A methionine of the target lies among the binder's aromatic rings, with other methionines and a pair of histidines close by. The target is the copper chaperone PCu(A)C from Thermomonas, and the binder is a nanobody, numbered sequentially along its chain. Every structure and every effect on binding described here is a computational prediction, not a measurement.

Target sequence: MKSILLCLSFFLLAACAQQDHQRIGNLVVSVPWSRETPPTASVAAGFVTIQNKGDRDDQLLRIESASAKRVELHEMRHDNGVMRMRQRVDGVPIPAGQTVVLKPGADHAMFIEPVRHAVAGEQLQATLVFRDAGRLPVAFKVRGMAEQGEGGHGHH

Starting nanobody: QVQLVESGGGLVQAGGTLKLSCAASGSEYYPFGEAWYRQAPGKQRELVASIFFGFDIGYADSVKGRFTISKDNAENTLYLRMNSLKPEDTAVYYCKALYFKNLEFRDYWGQGTQVTVSS

That methionine is M110, and it meets the binder's F32 in CDR1, F53 in CDR2 and F105 in CDR3. Each trial mutates the parent, meaning the best design so far.

Should Y to F at position 30 be considered a predicted gain in binding? No, it is about neutral, and the parent stays. Either ring rests against the target's P38 from CDR1, suggesting that the hydroxyl adds little to this nonpolar contact.

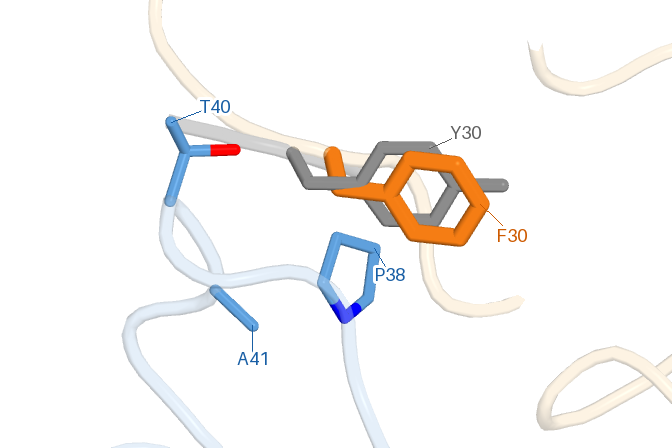
Y to F at position 30, with the old side chain gray, the new one orange and target residues P38, T40 and A41 blue. Each close-up shows one of several predicted models, with close polar atoms joined by dashes; the text goes by what most predictions agree on, which may be fewer bonds.

Does L to E at position 98 weaken or strengthen predicted binding? It strengthens it, and E98 is carried forward. This CDR3 position has no lasting contact with the target before or after, so the contacts do not explain the gain.

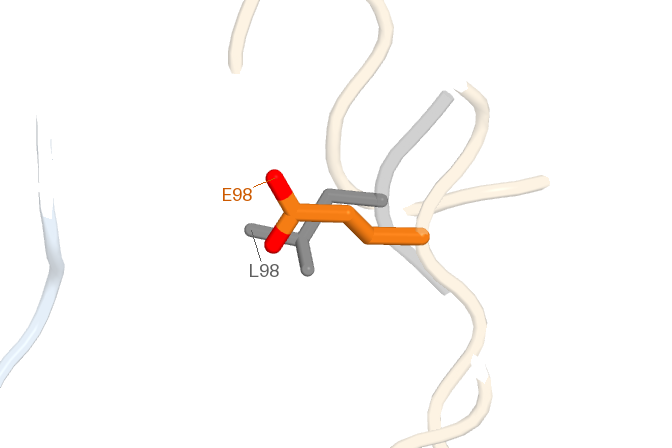
L to E at position 98, with no target residue close enough to draw.

Do Y to W at position 30 and F to V at position 53 together help, hurt or leave binding unchanged? They hurt predicted binding badly and are dropped. In the parent, Y30 lies against the target's P38, T40 and A41, while F53 meets its V43, A45, M85, H108 and M110. The mutant cannot be placed reliably on the target. Valine may be too small for that largely hydrophobic patch, or tryptophan too bulky for its own, but this trial cannot separate them.

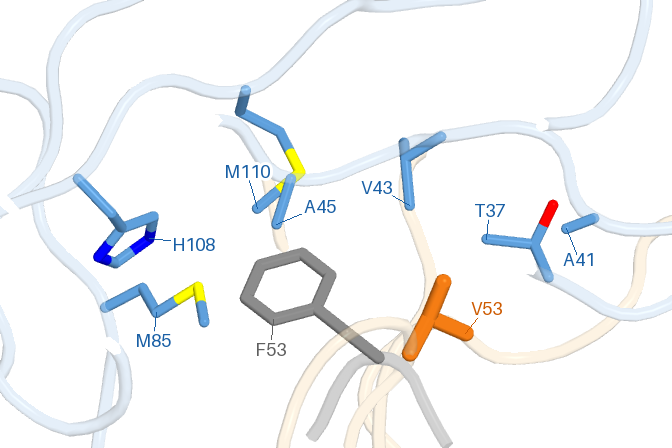
F to V at position 53, with target residues including V43, A45, M85, H108 and M110.

Is the variant with D to Y at position 56 predicted to bind more strongly? No, it appears to bind more weakly, and the parent stays. In CDR2, D56 touches the target's P104 and hydrogen-bonds to the backbone of G105. Tyrosine lies against both without making that bond. A small polar side chain may suit this target loop better than a large ring.

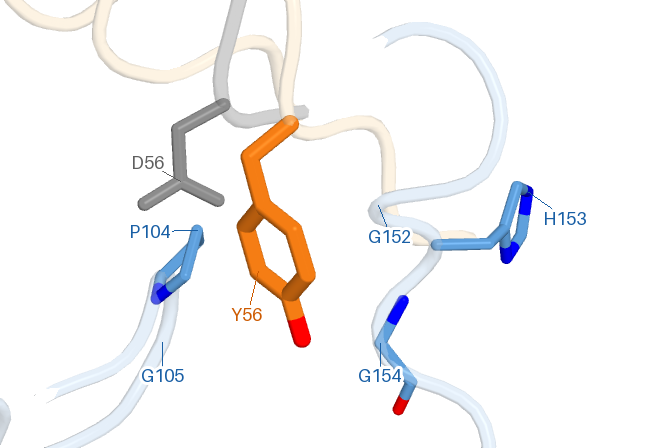
D to Y at position 56, near target residues P104, G105 and H153.

Should G to F at position 33, F to Y at position 100 and K to S at position 101 together count as a predicted gain? Yes, a large one, and all three enter the parent. F33 reaches the target's M83 where glycine had no steady contact, and methionine's flexible, sulfur-bearing chain generally sits well against a ring. In CDR3, Y100 keeps the backbone hydrogen bond to the target's S42 and the packing with V43 and I112, and adds hydrogen bonds to R70 and E113, as its new hydroxyl allows. Neither residue at position 101 engages the target steadily.

The pose also shifts: the binder's framework Q44 now bonds to the backbone of target N80, and the binder's D56 loses its bond to target G105. No single mutation can take the credit.

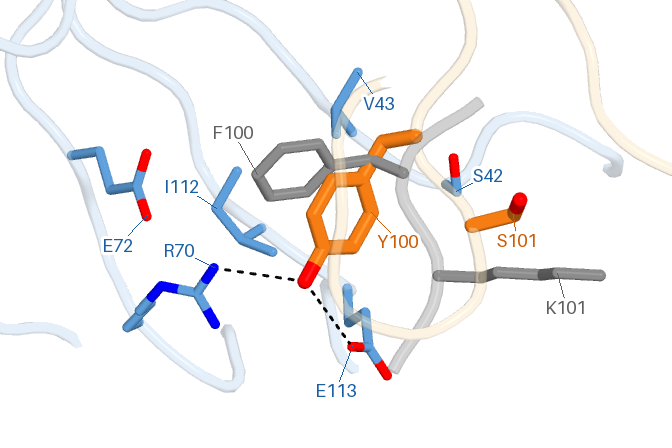
F to Y at position 100 and K to S at position 101, with target residues including S42, R70, I112 and E113.

On this new parent, does D to Y at position 56 weaken or strengthen modelled binding? It weakens it, so D56 stays. Tyrosine keeps the contact with the target's P104 and adds G105. Here aspartate has no hydrogen bond to lose, which suggests that the cost lies in added bulk or lost charge.

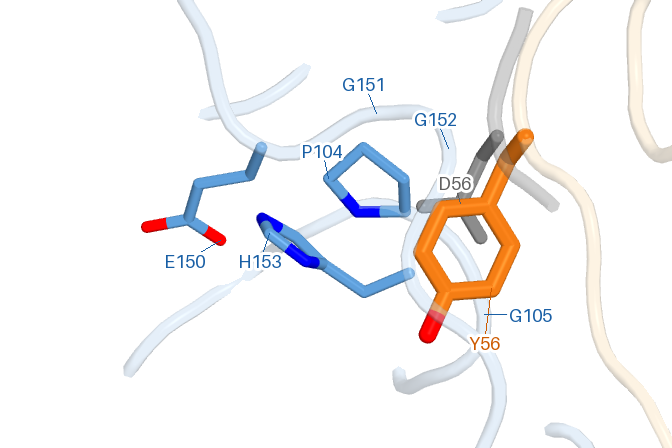
D to Y at position 56, near target residues P104, G105, E150 and H153.

How does F to V at position 53 rate alone: helpful, harmful or neutral? It is very harmful to predicted binding and is discarded. The parent's CDR2 ring spans the target's V43, A44, A45 and M110, whereas valine reaches only A45. The binder's Y30 and Q44 also lose their hydrogen bonds to target T40 and N80. Being hydrophobic is apparently not enough here without the reach of a ring.

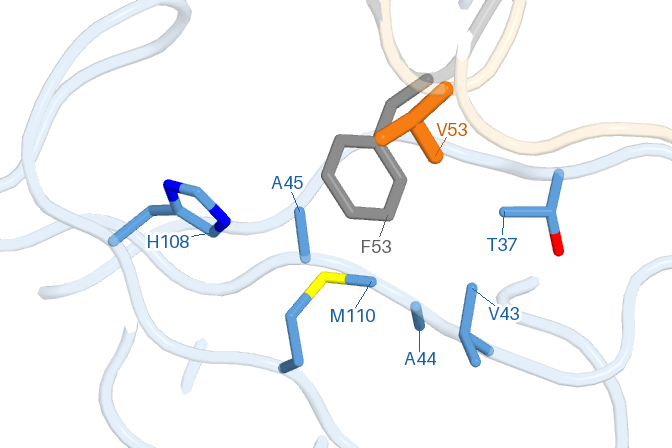
F to V at position 53, with target residues including V43, A44, A45 and M110.

Is a variant with F to I at position 32, F to Y at position 33 and Y to P at position 100 predicted to bind more strongly? No, it appears far weaker, and the parent stands. I32 retains the target's V43, M85 and M110 as partners, and Y33 trades target M83 for M76. P100 keeps only target V43, losing I112 and the hydrogen bonds to S42, R70 and E113. Proline has neither a backbone NH nor a hydroxyl, which makes it a plausible culprit, though it is not tested alone.

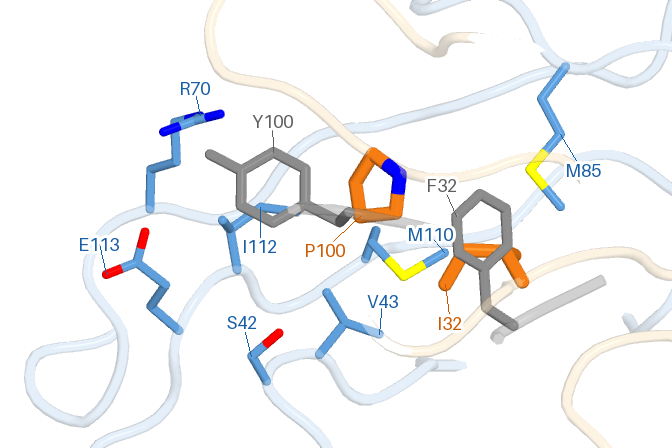
Y to P at position 100 and F to I at position 32, with target residues including S42, V43, M110 and E113.

Should Y to G at position 29 be considered a gain-of-binding mutation? Yes, predicted binding improves, and G29 is kept. The CDR1 tyrosine leans on the target's S42, while glycine only grazes T40. Elsewhere, binder F33 picks up target M76 and framework L47 forms a backbone hydrogen bond with target G81, although binder Y30 loses its own with T40. A smaller, more flexible residue may let the rest of the interface settle.

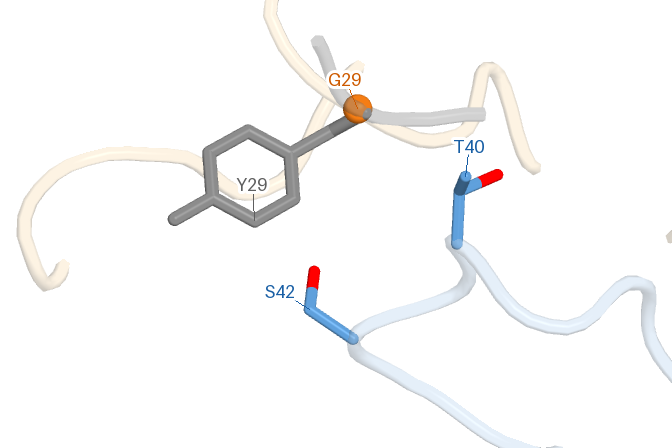
Y to G at position 29, with target residues T40 and S42.

With G29 in place, does D to Y at position 56 weaken or strengthen predicted binding? It weakens it greatly and is not kept. Tyrosine again adds the target's G105 to the P104 contact, but the pose shifts, breaking the bond from binder L47 to target G81 and parting binder F53 from target T37. The ring seems to fit only at the expense of other contacts.

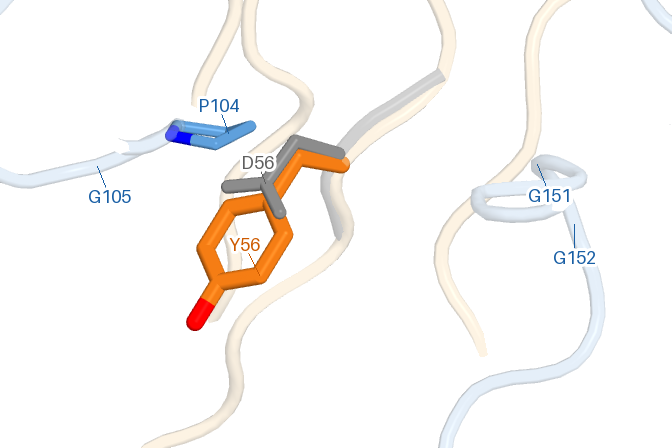
D to Y at position 56, with target residues P104, G105, G151 and G152.

Do F to Y at position 52, F to I at position 53 and F to Y at position 55 help, hurt or make no difference? They severely hurt computed binding, so the parent remains. Its F52 covers the target's A45, F47, P104 and H108, its F53 covers the patch around target V43 and M110, and its F55 meets target W33, R35, F47, P104 and M145. No trustworthy pose emerges for the mutant. Losing the ring at 53 is a likely cause, given the valine result, and burying new hydroxyls could add to the cost.

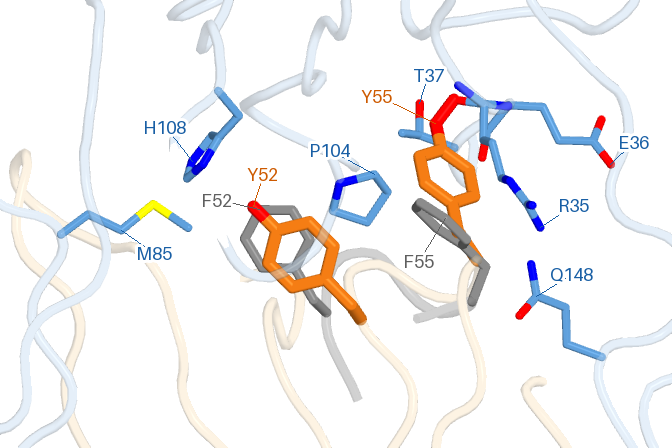
F to Y at positions 52 and 55, with target residues including R35, P104 and H108.

Is a variant with F to T at position 52, D to W at position 56 and I to A at position 57 expected to bind more strongly? No, it appears much weaker and is set aside. T52 holds none of the ring's contacts, and A57 merely brushes the target's A41. In a shifted pose, W56 sits on target V43, M85 and M110 instead of P104. It may be competing for the patch that the parent's F32 occupies, though the mutations cannot be judged separately.

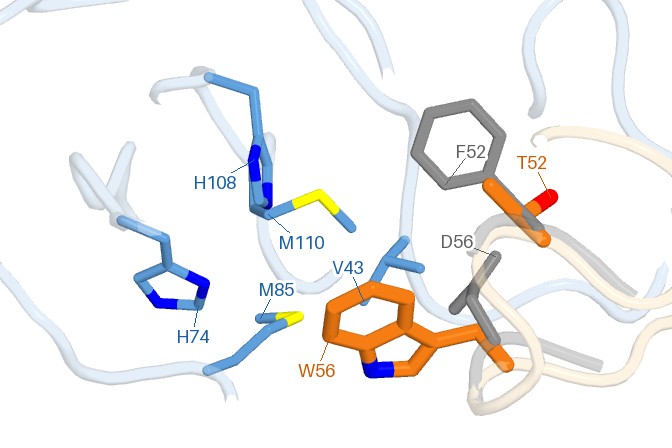
D to W at position 56 and F to T at position 52, with the old binder laid onto the new pose near target V43, M85 and M110.

Should Y to K at position 99 with D to G at position 107 count as a predicted gain? Yes, and both CDR3 mutations join the parent. Position 99 has no stable target contact either way, and G107 gives up a salt bridge to the target's R84. The contacts do not account for the improvement, but the bridge appears dispensable in this combination.

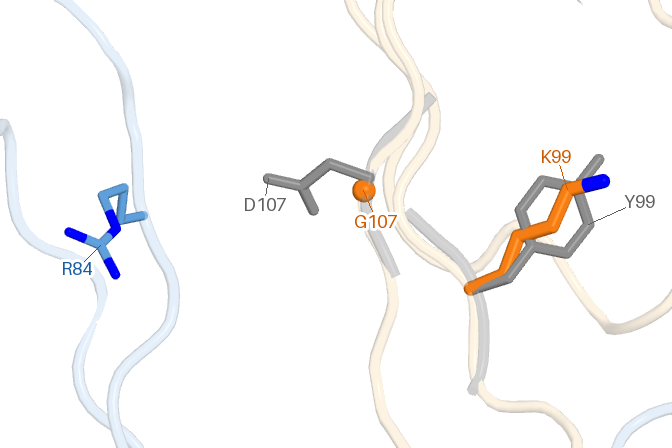
D to G at position 107 and Y to K at position 99, with target residue R84.

Does D to Y at position 56 with N to E at position 102 weaken or strengthen predicted binding? It weakens it sharply, and neither is retained. The binder docks differently, with position 56 leaving the target's P104 for V43, M85 and M110, much as it does with tryptophan. Position 102 in CDR3 makes no steady contact in either form, and its share of the loss is unknown.

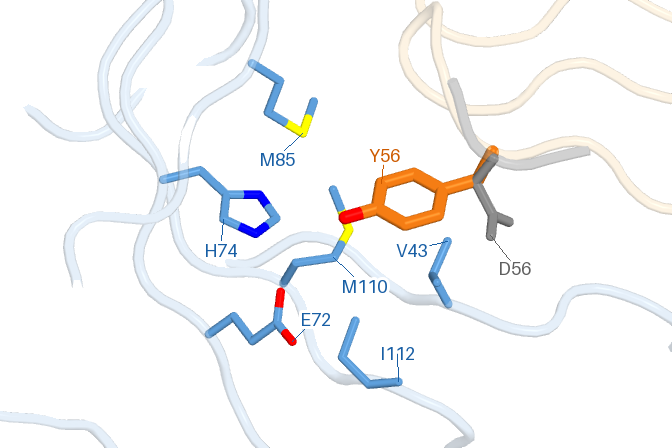
D to Y at position 56, with the old binder laid onto the new pose near target V43, M85 and M110.

How does D to Y at position 56 rate alone on this parent: helpful, harmful or neutral? It is very harmful in the prediction, and D56 remains. Tyrosine extends beyond the target's P104 to G105, G152 and H153, so touching more of the target does not ensure a better design. The contacts leave the size of the loss unexplained.

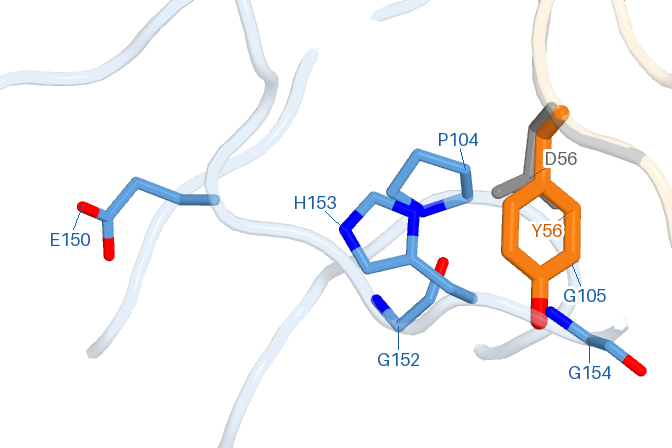
D to Y at position 56, with target residues including P104, G105, G152 and H153.

Is the variant with L to S at position 103 predicted to bind more strongly? No, it appears comparable, and the parent is unchanged. Both side chains only skim the target's K69 and E113, so this CDR3 position probably has little packing to lose.

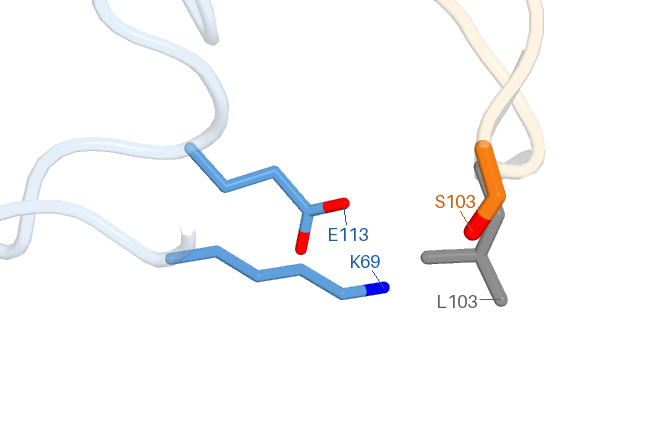
L to S at position 103, with target residues K69 and E113.

Should E to I at position 28 be considered a predicted gain in binding? No, it is about neutral, and E28 stays. Neither CDR1 side chain holds a contact with the target, and the binder's F33 parts from target M76 at no evident cost.

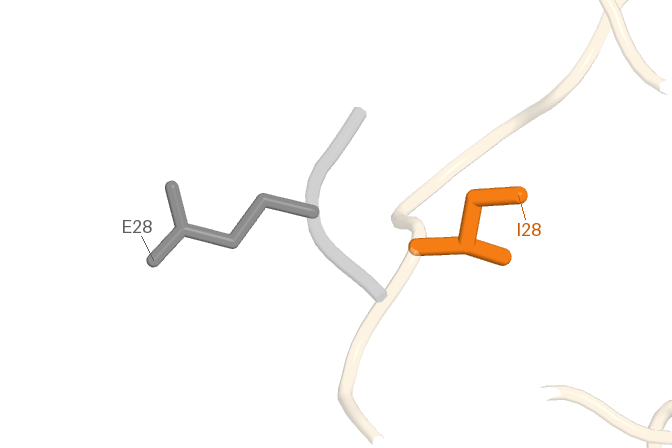
E to I at position 28, with no target residue close enough to draw.

The best design carries Y to G at position 29, G to F at 33, L to E at 98, Y to K at 99, F to Y at 100, K to S at 101 and D to G at 107. It is predicted to bind far better than the starting nanobody, and its interface is modelled with confidence.

Final nanobody: QVQLVESGGGLVQAGGTLKLSCAASGSEGYPFFEAWYRQAPGKQRELVASIFFGFDIGYADSVKGRFTISKDNAENTLYLRMNSLKPEDTAVYYCKAEKYSNLEFRGYWGQGTQVTVSS

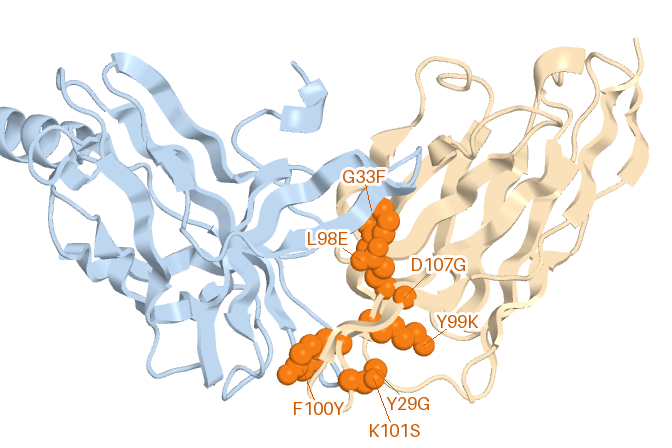
The whole final complex, with the target pale blue, the binder pale orange and the side chains that differ from the start as orange spheres.

The predictions favor a binder that lays aromatic rings over this methionine-rich surface. The binder's F32 and F105 share target M85 and M110, its F33 covers target M76 and M83, and its F52, F53 and F55 spread across the patch around target A45, F47 and P104. The clearest case is position 53, where valine cannot replace phenylalanine. At position 100, the favored design has a tyrosine that both packs with target V43 and I112 and hydrogen-bonds to E113. Position 30 accepts Y or F against target P38, while framework residues Y37, Q44, L47 and W109 hold the target's stretch from N80 to M83.

The predictions also favor glycine over tyrosine at binder position 29 and keeping aspartate at 56, while the substitutions tried at 28 and 103 matter little. They argue against a large aromatic at 56 and a smaller branched side chain at 53. On the weaker evidence of combined mutations, they also discourage proline at 100 and removing the ring at 52.